Side-chain replacements in a minibinder against ribosomal RNA small subunit methyltransferase G

The target was ribosomal RNA small subunit methyltransferase G from an Actinomycetes bacterium.

Target sequence: MPGAMHELPMTGSPMSEQLFWCLREAQRTGSVGSGALEDHLEQAAGYFASGGPPGGVCVDLGSGGGLPALPLALAYPTTSWTLVEAWERRAALLRRFVRLLELTGRVSVVHDRAERAARGSLRGAADVVTARSFGPAAVTLECAAPLVRVGGHIVLSVREAEAPWPIDQLEQLGLGAGTDWQAGRFHYRCVESLAQCPEKYPRRPGQAEKAPLF

Starting binder sequence: MSEEEYDAELDKEFAVKQALFKILRAAGGDKAKFEEIKNSEVSWLKEEGYPESVIERVRSVDFEEALRER

All structures and binding effects described here were predicted by computation, and none was measured.

The first step was L10K, which was expected to bind the target more tightly than the starting design. In the binder's first helix, L10 had rested against target R96. Lysine kept that contact and added a salt bridge to target E25, although it also came near the positive charge of target R28. Its long stem and charged tip probably let it pack and pair at once. This variant became the current lead.

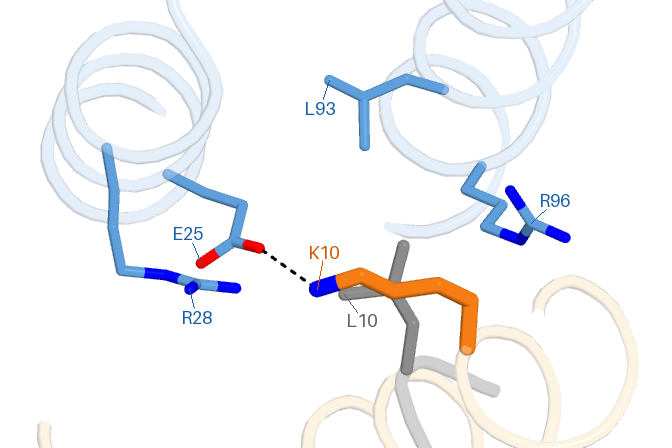
L10K with target E25, R28, L93 and R96, showing the old side chain in gray, the new one in orange and target residues in blue. These views use one predicted model apiece and draw its polar contacts as dashes; only those that persist from model to model count as bonds in the text.

In the second step, F14I+E69R was predicted to hinder binding severely. Binder F14 had lain against target W21, L93, R96 and F97, whereas E69, in the fourth helix, only grazed target W21. The variant could not be placed reliably and was dropped. Losing a broad aromatic ring from a largely hydrophobic patch was a plausible cause, though the replacements were not tested separately.

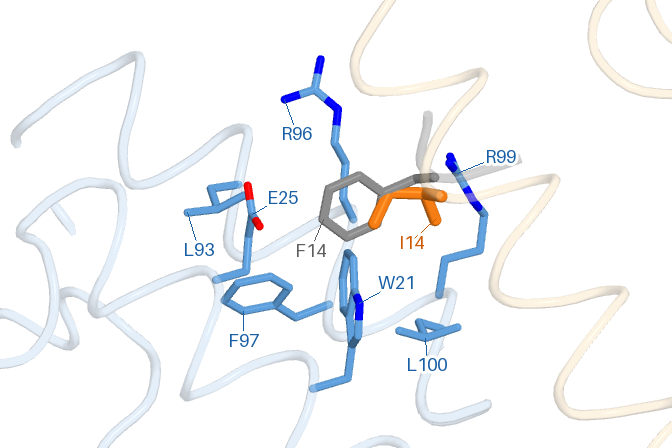
F14I with target W21, L93, R96, F97 and L100.

Y6W+E13D, the third step, was computed to be a much weaker binder than the current lead. Binder Y6 had packed against target R89, and E13 lay near the like charge of target E25. No dependable binding mode emerged, leaving it unclear whether the bulkier ring or the shorter acid, a poorer helix former, was responsible. Neither was kept.

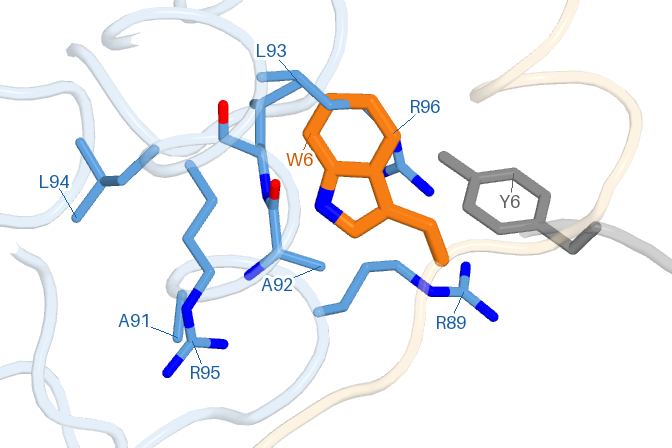
Y6W, overlaid on the earlier design's pose, with target R89, A92, L93 and R96.

In the fourth step, the S2T+K17M variant was predicted to engage the target more strongly than the current lead did. Binder position 2, in the N-terminal loop, made no lasting contact with either side chain. At position 17, methionine lay against target W21 as lysine had. An uncharged, flexible side chain may have suited the indole ring better, but its effect was not isolated. Both replacements were carried forward.

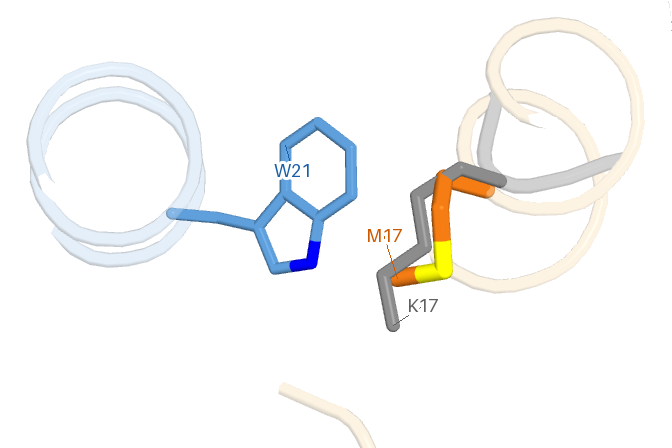
K17M with target W21.

The fifth step, F21M, was expected to bind far more weakly than the current lead. Binder F21 had spanned target E17, Q18, W21 and L100. Methionine still reached Q18 and W21 but lost the other contacts. This single replacement suggested that hydrophobicity alone was insufficient and that the site needed the breadth of the ring. F21 was retained.

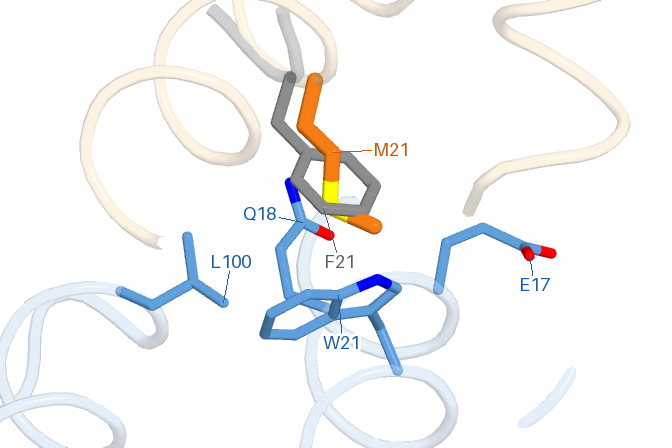
F21M with target E17, Q18, W21 and L100.

In the sixth step, A26L was essentially neutral for predicted binding. Neither alanine nor leucine at this position in the binder's first helix touched the target consistently, so the added bulk apparently had nothing to pack against. It was not adopted.

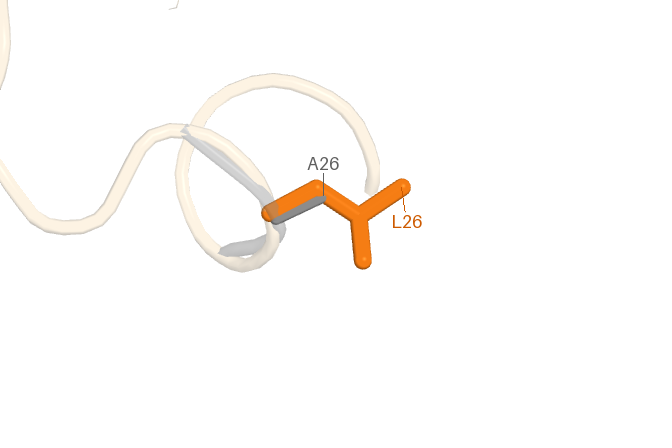
A26L, with no target residue near enough to be drawn.

E3L, the seventh step, was modelled as about as effective a binder as the current lead. Near the start of the first helix, a salt bridge to target R89 gave way to packing against the same arginine. Elsewhere, the backbone of binder E69 gained a hydrogen bond to target W21. The salt bridge thus seemed dispensable, at least with these contacts in its place. The current lead was unchanged.

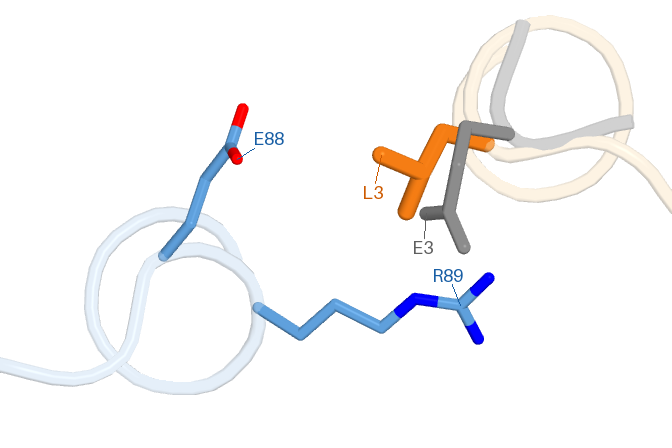
E3L with target E88 and R89.

In the eighth step, the E3D+W44Y+E69R variant engaged the target more strongly in the prediction than the current lead did. Binder D3 preserved the salt bridge to target R89, and position 44, in the second helix, had no persistent target contact before or after. R69 made a backbone hydrogen bond to target W21, but E69 had done so in the seventh step, so that bond did not require arginine. The contacts did not clearly explain the gain. All three replacements were carried forward.

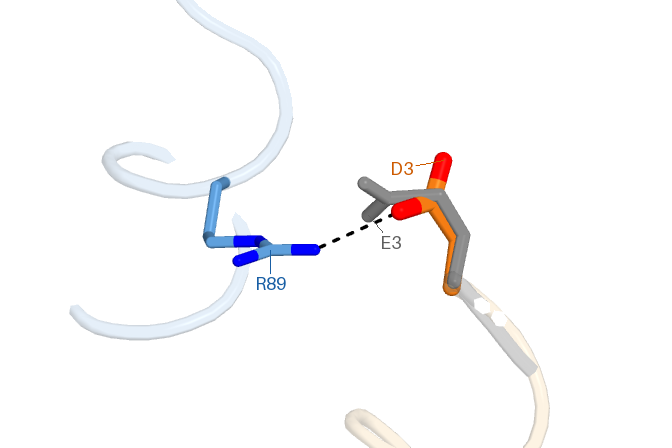
E3D with target R89.

The ninth step, F14Q+R70V, was expected to bind much more weakly than the current lead. Binder F14 had covered target W21, L93, R96, F97 and L100. The terminal R70 had packed and formed a salt bridge with target E17, and made a backbone hydrogen bond to target R24. The variant had no trustworthy placement and was discarded. A polar amide in the hydrophobic patch and the loss of the charge pair could each have contributed.

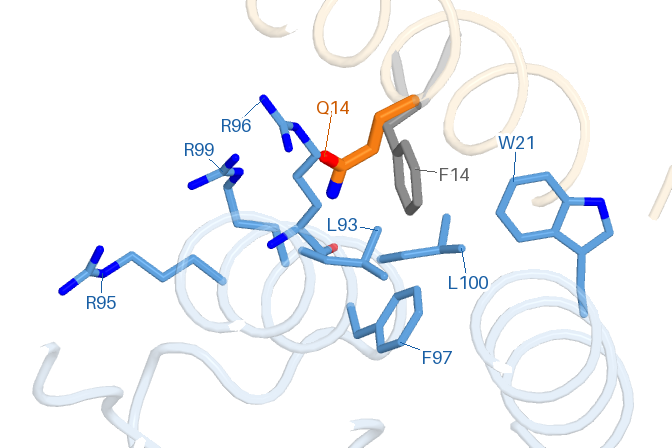
F14Q, overlaid on the earlier design's pose, with target W21, L93, R96, F97 and L100.

In the tenth step, D7E+K10H+F21L was computed to hinder binding greatly. Binder D7 had held target R96 through a salt bridge and a backbone hydrogen bond, K10 had paired with target E25, and F21 had reached from target E17 to L100. The modelled complex was too uncertain to show new contacts. Histidine is short and mostly uncharged, and leucine lacks a ring, but the blame could not be apportioned. The set was rejected.

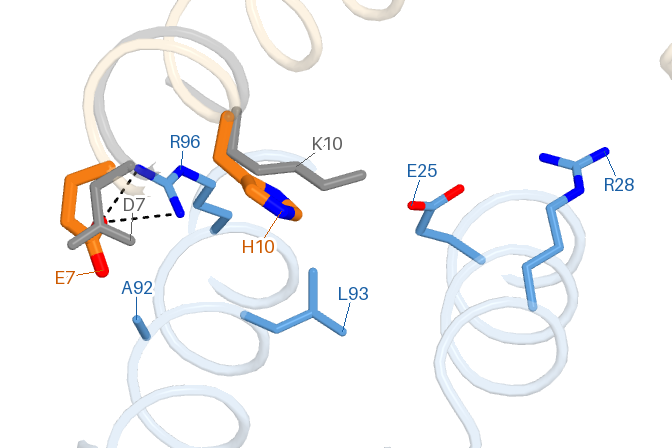
K10H and D7E with target E25, R28, L93 and R96.

F14I+M17A+F21M, the eleventh step, was predicted to be a far weaker binder than the current lead. All three original binder side chains had pressed against target W21, and trimming them together left no reliable binding mode. F21M alone had already been very costly, so the result said little about the other two. None was kept.

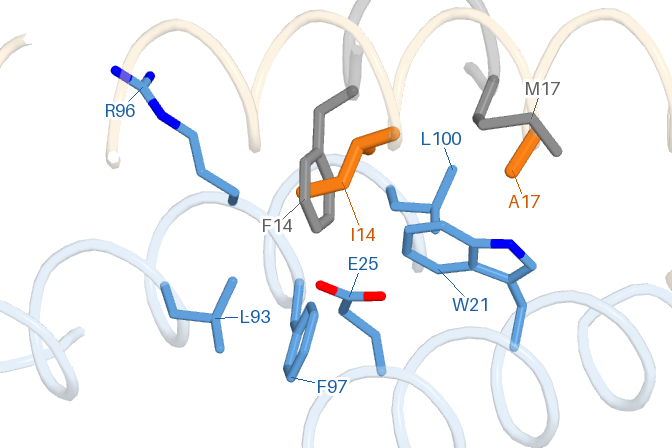
F14I and M17A with target W21, L93, R96, F97 and L100.

In the twelfth step, the D3E+Q18I+V61T variant was modelled to engage the target more strongly than the current lead did. The restored binder E3 still paired with target R89, and loop position 61 made no stable target contact in either form. Binder Q18 had touched target L100, while isoleucine packed against both L100 and R99. Extending the nonpolar contact was a likely, though unisolated, source of the gain. This variant became the current lead.

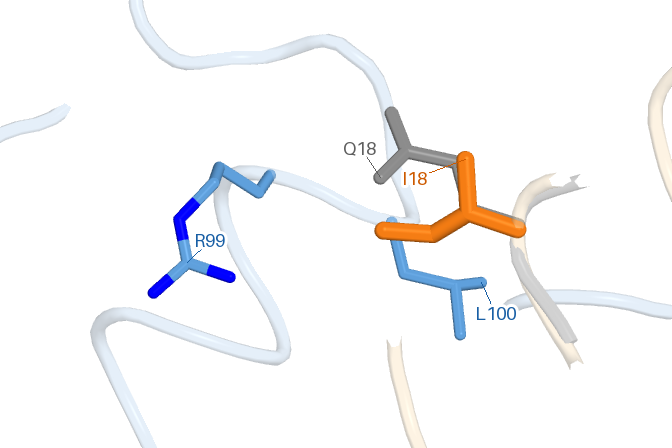
Q18I with target R99 and L100.

The thirteenth step, F21S+R69F, was expected to bind far more weakly than the current lead. It removed the binder ring that lay over target E17, Q18, W21 and L100, and altered the residue whose backbone bonded to target W21. No credible complex resulted, and the pair was dropped. A small polar serine presumably could not fill a site where even methionine had fallen short, although R69F may also have mattered.

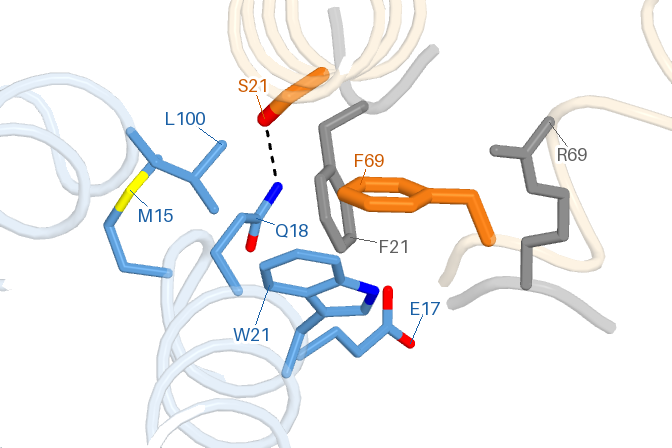
F21S and R69F with target M15, E17, Q18, W21 and L100.

In the fourteenth step, E3N+K10W+D11W was predicted to hinder binding heavily. Binder E3, K10 and D11 had formed salt bridges with target R89, E25 and R96, respectively. The variant's position on the target was unresolved. Removing these charges while adding bulky indoles probably suited this charged surface poorly. The current lead stood.

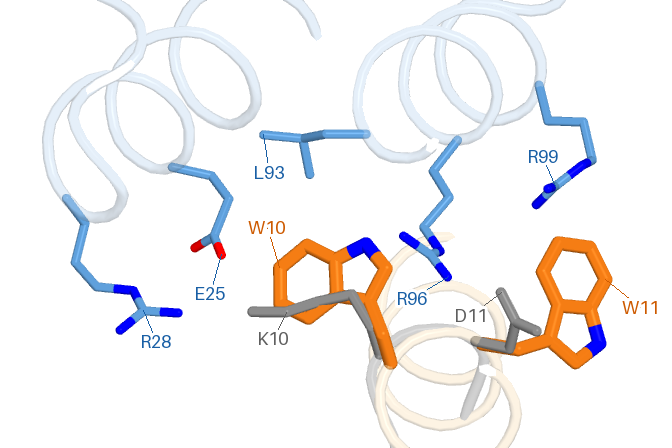
K10W and D11W, overlaid on the earlier design's pose, with target E25, R28, R96 and R99.

K10L+F14I+M17K, the fifteenth step, was computed to be a much weaker binder than the current lead. Binder L10 packed against target W21, E25 and R96 without a salt bridge, K17 touched target W21 and L100, and I14 lost the contacts F14 had made with target L93 and F97. The binder also shifted: its Y6 left target R89 for E25 and T29, and its D7 exchanged target R96 for R89. The missing ring may have allowed this slide, but undoing two previously adopted replacements confounded the comparison. The variant was not kept.

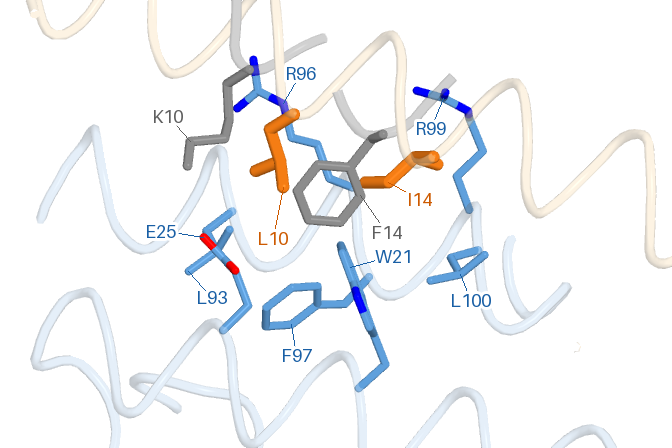
F14I and K10L with target W21, E25, L93, R96, F97 and L100.

The best design overall came from the twelfth step and carried S2T+L10K+K17M+Q18I+W44Y+V61T+E69R. It was predicted to bind far better than the starting design, with a confidently modelled interface.

Final binder sequence: MTEEEYDAEKDKEFAVMIALFKILRAAGGDKAKFEEIKNSEVSYLKEEGYPESVIERVRSTDFEEALRRR

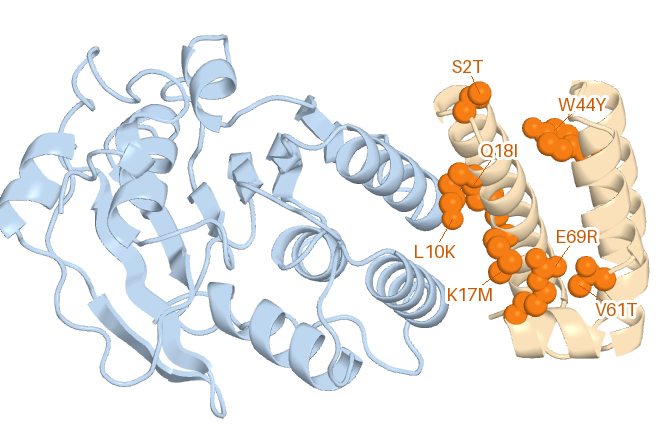
The final complex, with the target in pale blue, the binder in pale orange and side chains that differ from the start as orange spheres.

Overall, the predictions favored a binder whose first helix laid the aromatic rings of F14 and F21 on the patch around target W21 and L100, with nonpolar M17 and I18 alongside. Charged residues bordered this core: binder K10 paired with target E25, D7 and D11 with target R96, and R25 with target E102. Binder Y6 and E3 met target R89, with aspartate or leucine also tolerated at position 3, while the binder's C terminus added backbone hydrogen bonds to target W21 and R24. Extra bulk at position 26, away from the target, brought no benefit. The predictions argued against giving up the ring at position 21 and, on evidence from combined replacements only, against losing the ring at 14, enlarging Y6 or exchanging the charges at 10 and 11 for aromatic side chains.